A phenylalanine juts from a helix of the target, an HPt domain-containing protein from Pseudomonadota, with isoleucines and acidic side chains for neighbours. An 84-residue minibinder is modelled against this site. Every structure and outcome described here is a model's prediction, not an experimental result.

Target sequence: MNKTIDQVIDIKYLKSIIDDDKEFEKELFLIFFENAQKNIEKLNEAIISQDKNSWYMAAHAFKGASASIGAFELAKILEIAQKSLDANEESKIRIIENIKQELASVKYFIDHGI

Starting binder sequence: DEEEEDEEYFFFLLKPIFRPLRKLVRRFRALEEAGDDEEADEIYEDIRSAILIVFSIFNDDDPSSPANLQELRELLEELRRRLR

Predicted starting complex, target first:
Amino acid sequence: MNKTIDQVIDIKYLKSIIDDDKEFEKELFLIFFENAQKNIEKLNEAIISQDKNSWYMAAHAFKGASASIGAFELAKILEIAQKSLDANEESKIRIIENIKQELASVKYFIDHGI
Amino acid sequence: DEEEEDEEYFFFLLKPIFRPLRKLVRRFRALEEAGDDEEADEIYEDIRSAILIVFSIFNDDDPSSPANLQELRELLEELRRRLR
Repeated sequence: MNKTIDQVIDIKYLKSIIDDDKEFEKELFLIFFENAQKNIEKLNEAIISQDKNSWYMAAHAFKGASASIGAFELAKILEIAQKSLDANEESKIRIIENIKQELASVKYFIDHGI
Repeated sequence: DEEEEDEEYFFFLLKPIFRPLRKLVRRFRALEEAGDDEEADEIYEDIRSAILIVFSIFNDDDPSSPANLQELRELLEELRRRLR
């Protein structure tokens, strides 16, 4: 996968909110990743319980968080997830795998100091 | 006519919110270093709550709605009070 940071995060937008403040960047992304993990857990639980509303709400919340930090590709994947509330279990599992893959790309670029 | 002005006003309110948040993070770090754990935890919870509010506003299909603009204004005022 030959993703560049510009395909994962809107750097211009992100710098407009964090500037060069590394301490704020650290805390912002700690809160983002904590929120991301909680929403992934809710998505998995929604599959098990067959709860379409819980699926929709978790995808919707995660989409907003992703957009707020400039992770617009992740937000796009989550919009697809949100609209897929009627999808079968196999499709929802595949959607979660795509979400996790894109989230890992976000974490990689943040961890390596871009 | 008001839709264009609301969108511009949303970003006008959004960006200034991050300045007091950055100051609160610095205060949190100073309290942690000083060993004032109870006060540091309180400030951290304020920071986390504010960031989660920002997340929820982006969650809305229309972030520049009057309700969201009011929530941004209230958040900015609250953050300013916390810094005093």

That phenylalanine is target Phe24, and the binder's first helix surrounds it with Phe18, Leu21, Arg22 and Val25. The second helix lays Ile51 against target Leu28 and Ile31, and Phe55 against target Phe32, Asn35, Ala65 and Ser68. Each round mutates the parent sequence, meaning the best binder so far, and is judged against it.

## Round 1: R48K/N59Q

Binding-wise, the R48K/N59Q variant is predicted to be greatly improved. Binder Lys48 keeps the arginine's packing on target Ile31 and adds a salt bridge to target Glu34, although target Lys38 remains close. The longer Gln59 retains the backbone hydrogen bond to target His60 and also reaches Ala61. Either mutation could account for the gain, and both enter the parent sequence.

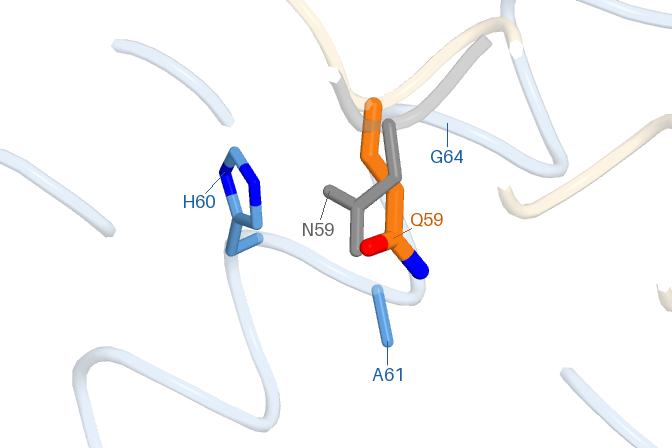
N59Q beside target His60, Ala61 and Gly64, with the old side chain gray, the new one orange and target residues blue. Here and below, any dashes link polar atoms that lie close in one sampled model; the description keeps to bonds found in a majority of the models.

## Round 2: Y44F

Predicted affinity for the target after Y44F is essentially unchanged. Binder Tyr44, on the second helix, only grazes target Glu27 and Ile31. Without the hydroxyl, the ring settles against Ile31 to no evident benefit, so tyrosine stays.

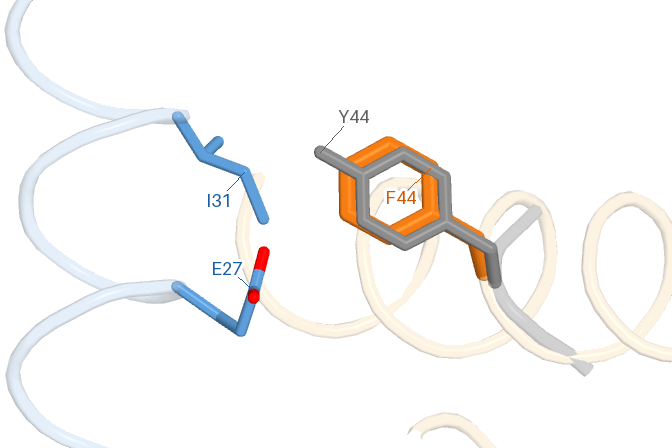
Y44F with target Glu27 and Ile31.

## Round 3: F18L/V25R

The F18L/V25R mutant is expected to bind far less avidly than the parent sequence. In the parent, Phe18 covers target Ile17 and Phe24, while Val25 fits against target Glu23, Phe24 and Glu27. The variant cannot be placed reliably. Arginine may be too bulky here despite the nearby acids, but the lost ring could also be responsible.

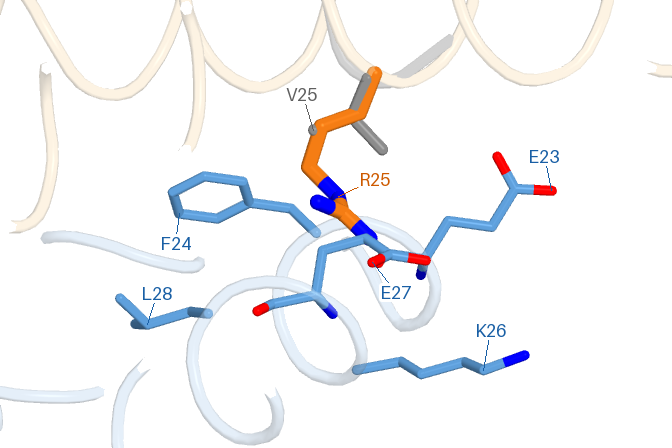
V25R, laid onto the parent's pose, with target Glu23, Phe24 and Glu27.

## Round 4: F18L/R22E

Modelling suggests that, upon F18L/R22E, the binder loses much of its affinity. Leu18 still touches target Ile17 and Phe24. Glu22, however, gives up the arginine's hydrogen bond to the target Ile17 backbone and puts a negative charge beside target Asp19 and Asp21. Repulsion plausibly contributes, and new salt bridges from binder Lys15 and Arg19 to target Asp19 do not rescue the pair.

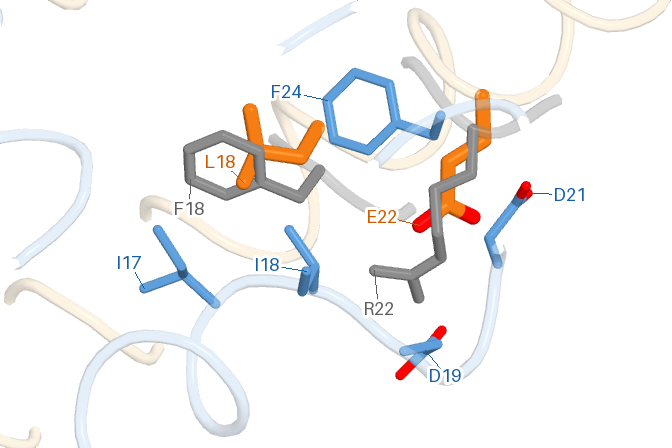
F18L/R22E with target Ile17, Asp19, Asp21 and Phe24.

## Round 5: R22A

In predicted binding, the R22A variant is impaired. Alanine still meets target Phe24 but reaches neither Asp21 nor the Ile17 backbone. Binder Leu14 and Lys15 pick up contacts with target Ile17 and Asp19, respectively, yet these apparently cannot replace a long hydrogen-bond donor at position 22.

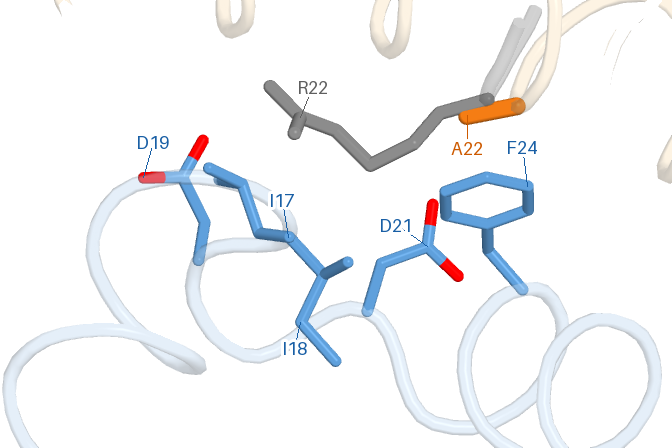
R22A with target Ile17, Asp21 and Phe24.

## Round 6: K48P/F55Y

Computed affinity after K48P/F55Y is sharply reduced, and no dependable pose emerges. Proline cannot form Lys48's salt bridge to target Glu34 and, lacking an amide hydrogen, tends to disrupt helices. Tyrosine adds a hydroxyl where Phe55 nestles against target Phe32 and Ala65. Their effects cannot be separated.

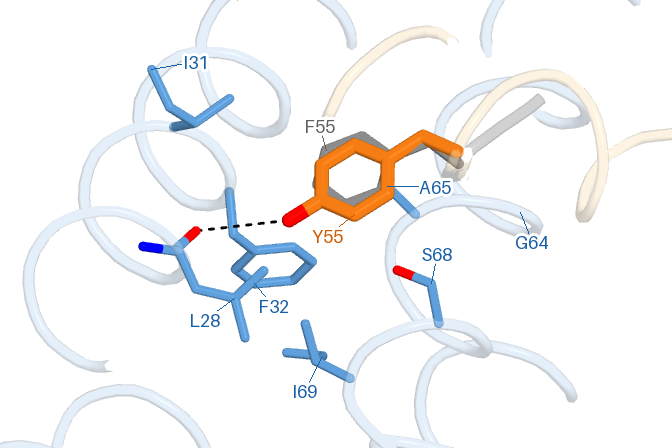
F55Y with target Phe32, Ala65 and Ser68.

## Round 7: R22A/F55I

The R22A/F55I mutant should, by prediction, bind far less avidly than the parent sequence. Its placement is uncertain, leaving no new contacts to read. The drop exceeds that of R22A alone, suggesting that branched isoleucine poorly replaces the flat ring between target Phe32 and Ser68.

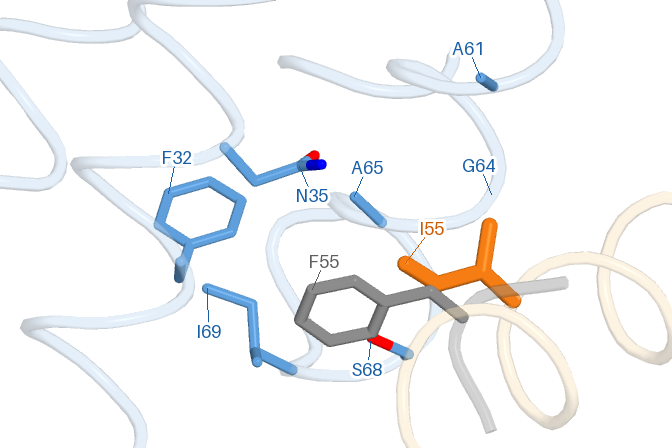
F55I with target Phe32, Asn35, Ala65 and Ser68.

## Round 8: L21I/I51P

Modelling indicates that L21I/I51P costs the binder much of its affinity. The parent's Leu21 rests on target Phe24, and its Ile51 on target Leu28 and Ile31, whereas the variant finds no convincing arrangement. Proline may distort the second helix, though altered branching at position 21 could contribute.

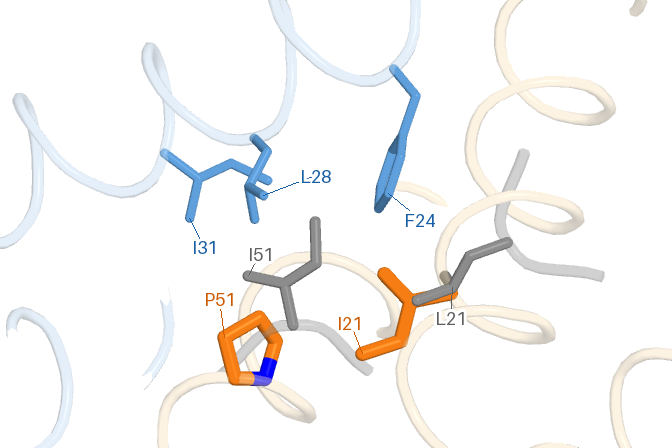
L21I/I51P with target Phe24, Leu28 and Ile31.

## Round 9: R22K/F55T

Binding-wise, R22K/F55T is predicted to be severely impaired. Binder Lys22 hydrogen-bonds to the backbone of target Ile18 as well as Ile17. Small Thr55, however, touches only target Gly64 and Ala65, abandoning Phe32, Asn35 and Ser68, and binder Ile51 leaves target Leu28. The lost packing makes threonine the likelier cause.

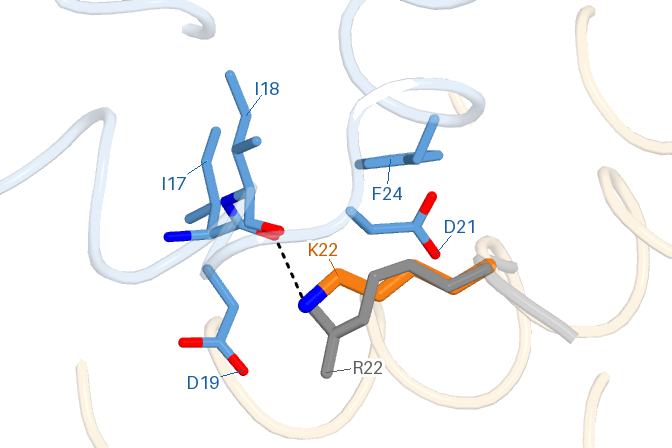
R22K with target Ile17, Ile18, Asp21 and Phe24.

## Round 10: F55W

Predicted affinity after F55W is greatly reduced. Locally, tryptophan looks comfortable: it keeps target Phe32, Asn35 and Ala65, adds Ile31 and hydrogen-bonds to Ser68. On the first helix, though, binder Phe11 and Lys15 leave target Tyr13 and Ser16, and Arg22 exchanges its backbone hydrogen bond for a salt bridge to target Asp21. The larger ring may fit only by unseating the other helix.

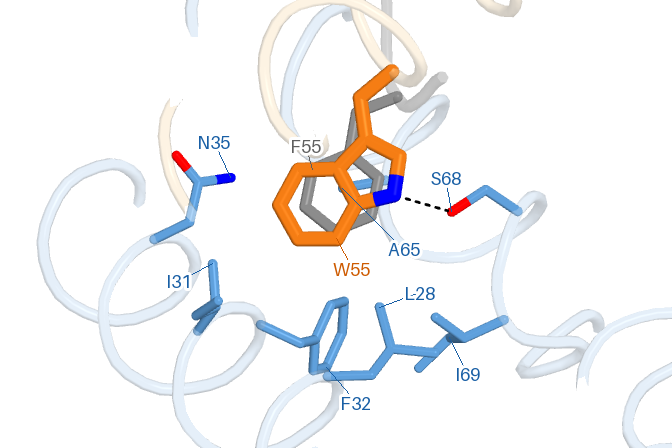
F55W with target Ile31, Phe32, Asn35, Ala65 and Ser68.

## Round 11: Y44M

The Y44M mutant is expected to bind about as well as the parent sequence. Methionine lies against target Glu27, which tyrosine only brushes, and binder Lys48 no longer sits near target Lys38. Neither shift seems to matter much, and the mutation is not kept.

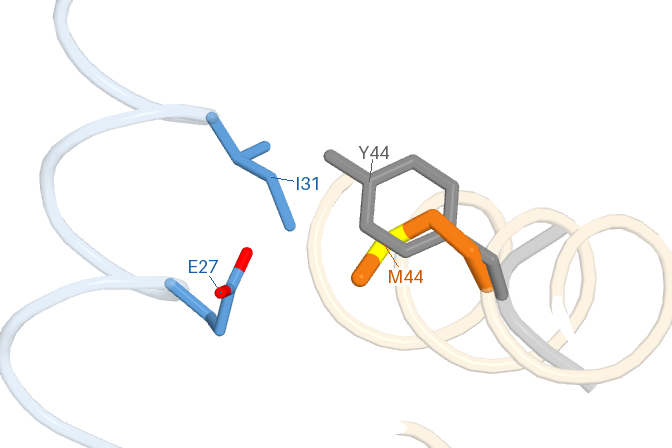
Y44M with target Glu27 and Ile31.

## Round 12: Y44N/F55L

Modelling suggests a large loss of affinity upon Y44N/F55L, with no trustworthy pose. Leucine is hydrophobic but lacks the broad face that Phe55 offers target Phe32 and its neighbours. Asparagine replaces a marginal contact, yet it is a poor helix former and may share the blame.

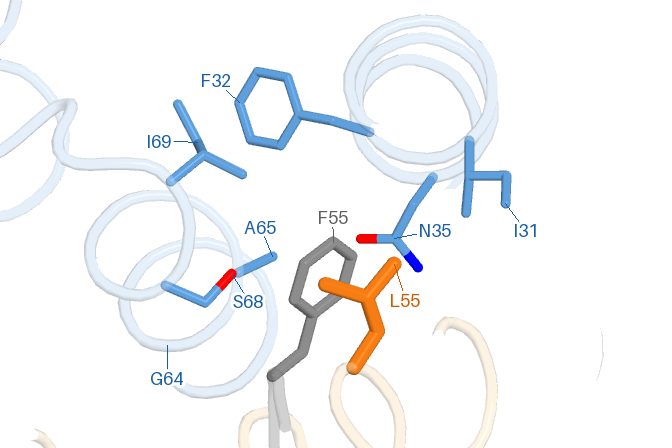
F55L with target Phe32, Asn35, Ala65 and Ser68.

## Round 13: L21D

In computed binding, the L21D variant is badly impaired. Leucine leans on target Phe24, whereas aspartate finds no lasting partner. The pose shifts, binder Phe18 also leaves that ring, and Arg22 loses its bond to target Ile17. A carboxylate probably cannot be accommodated in this hydrophobic cluster.

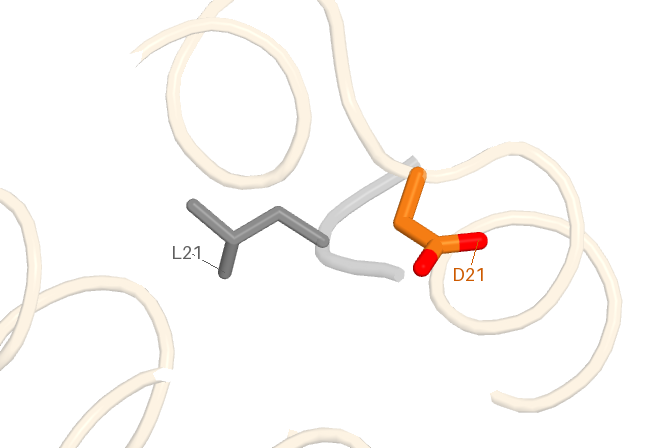
L21D, with the old binder laid onto the new pose.

## Round 14: Y44T/V54S

Modelled affinity after Y44T/V54S falls steeply. Thr44 makes no stable contact, and Ser54, like the valine, only skims target Ser68, so local contacts explain little. Elsewhere, binder Val25 loses target Glu23 and Glu27, binder Phe58 loses target Ala67, and binder Glu7 approaches the like-charged target Asp10. The small polar replacements may change how the binder's helices sit.

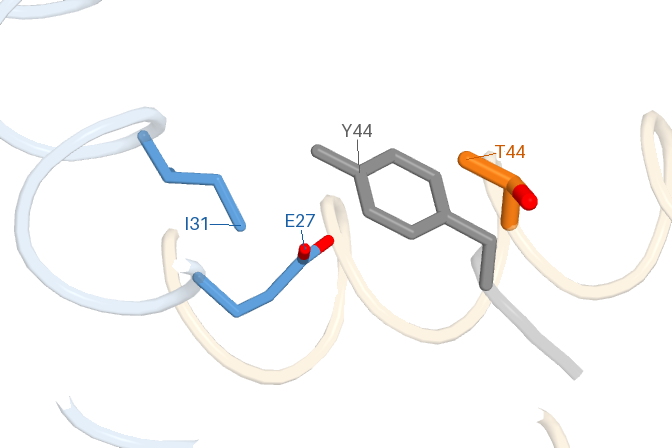
Y44T with target Glu27 and Ile31.

## Round 15: R22G

The R22G mutant is predicted to bind less avidly than the parent sequence. Glycine loses the hydrogen bond to target Ile17 and hardly reaches Asp21 or Phe24. As with alanine, the missing long side chain is the simplest explanation.

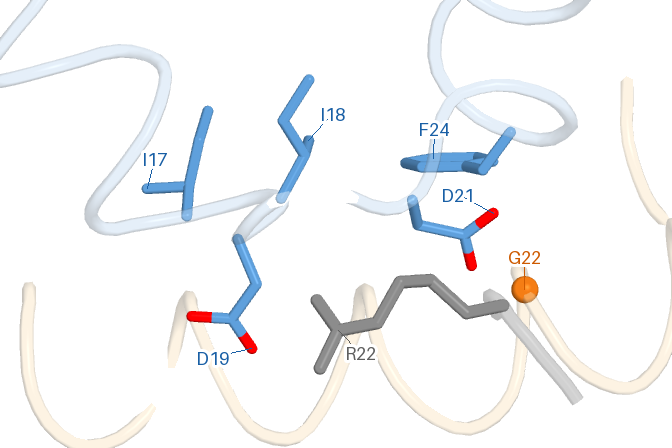
R22G with target Ile17, Asp21 and Phe24.

## Round 16: R29F/K48Y

Modelling suggests that, upon R29F/K48Y, the binder roughly retains its affinity. Tyr48 keeps target Ile31 but forfeits the salt bridge to Glu34, while removing a like charge near Lys38. Binder Phe29 lies across target Glu23 and Glu27, where arginine made little contact, and binder Arg22 pairs with target Asp19. Gains and losses may cancel, and the parent sequence stands.

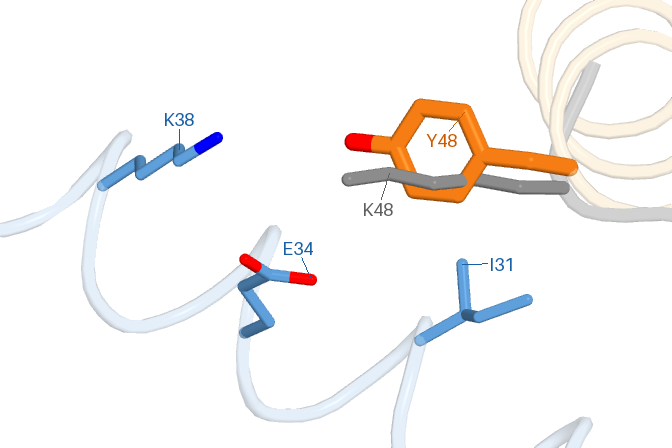
K48Y with target Ile31, Glu34 and Lys38.

## Round 17: F11G/L21K

Binding-wise, F11G/L21K is predicted to be strongly impaired. Gly11 loses the ring that rested on target Tyr13. Binder Lys21 still touches target Phe24 but brings a charge into the cluster, and Arg22's bond to target Ile17 disappears. Either mutation could be costly.

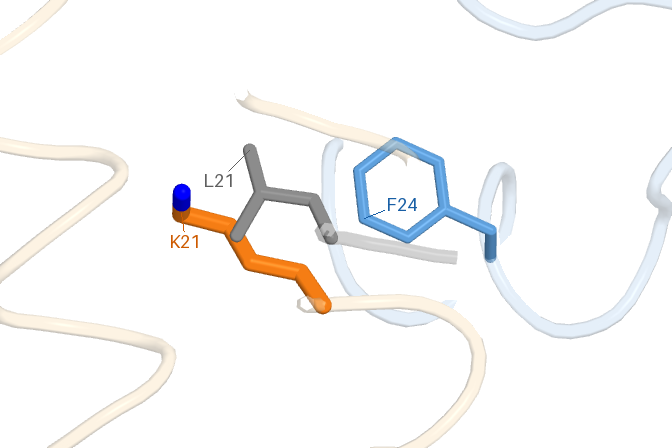
L21K with target Phe24.

## Round 18: F18Y/R22K

Predicted affinity after F18Y/R22K is improved. Tyr18 preserves the aromatic packing on target Ile17 and Phe24. Lys22 keeps the arginine's contacts and adds both packing and a backbone hydrogen bond with target Ile18, although binder Lys15 leaves target Ser16. Lysine made the same bonds in round 9, where F55T may have masked a benefit, but neither mutation is tested alone. Both join the parent sequence.

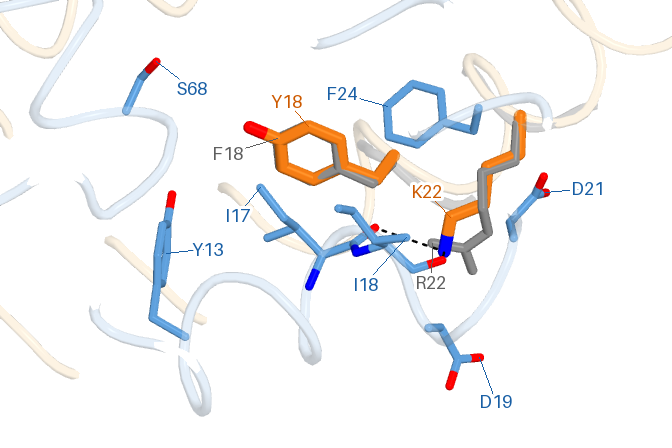
F18Y/R22K with target Ile17, Ile18, Asp21 and Phe24.

## Round 19: P63V

The P63V mutant is expected to bind more avidly than the parent sequence. Binder position 63 lies in a loop, and neither proline nor valine holds a target contact, so the contacts do not explain the gain. Removing proline may let the loop relax. The mutation is kept.

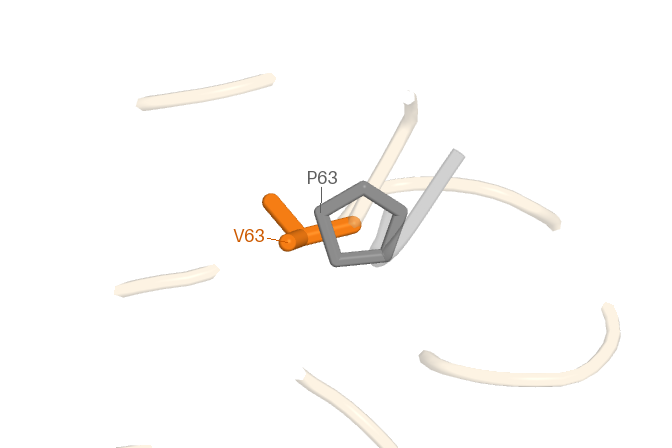
P63V, with no target residue close enough to be drawn.

## What the target wants

The best design combines F18Y/R22K/R48K/N59Q/P63V. Its interface is modelled with confidence, and it is predicted to bind far better than the starting design.

Final binder sequence: DEEEEDEEYFFFLLKPIYRPLKKLVRRFRALEEAGDDEEADEIYEDIKSAILIVFSIFQDDDVSSPANLQELRELLEELRRRLR

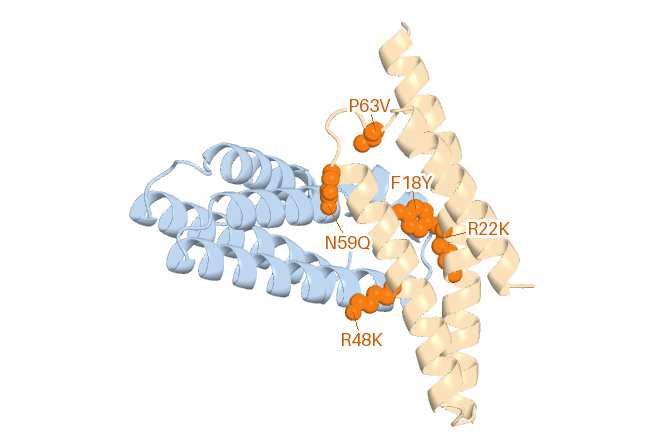
The final complex, with the target pale blue, the binder pale orange and side chains that differ from the start as orange spheres.

On the binder's first helix, the predictions favor a hydrophobic cluster around target Phe24: an aromatic ring at 18, leucine at 21 and valine at 25. Position 22 does best with a long, positive donor that reaches the backbone of target Ile17 and Ile18. Binder Arg26 and Arg29 complement the acidic rim of target Asp21, Glu23 and Glu27.

On the second helix, they favor phenylalanine at 55, since every variant replacing it fares far worse, although only tryptophan is tested alone. Ile51 and Phe58 extend the packing, while Lys48 and Gln59, favored as a pair, reach target Glu34 and His60, respectively. Binder position 44 accepts tyrosine, phenylalanine or methionine, and loop position 63 prefers valine to proline.

The predictions argue against charge at binder position 21 and acidic or tiny residues at 22. On the weaker evidence of paired mutations, they also discourage proline within the second helix and small polar residues at 44 and 54.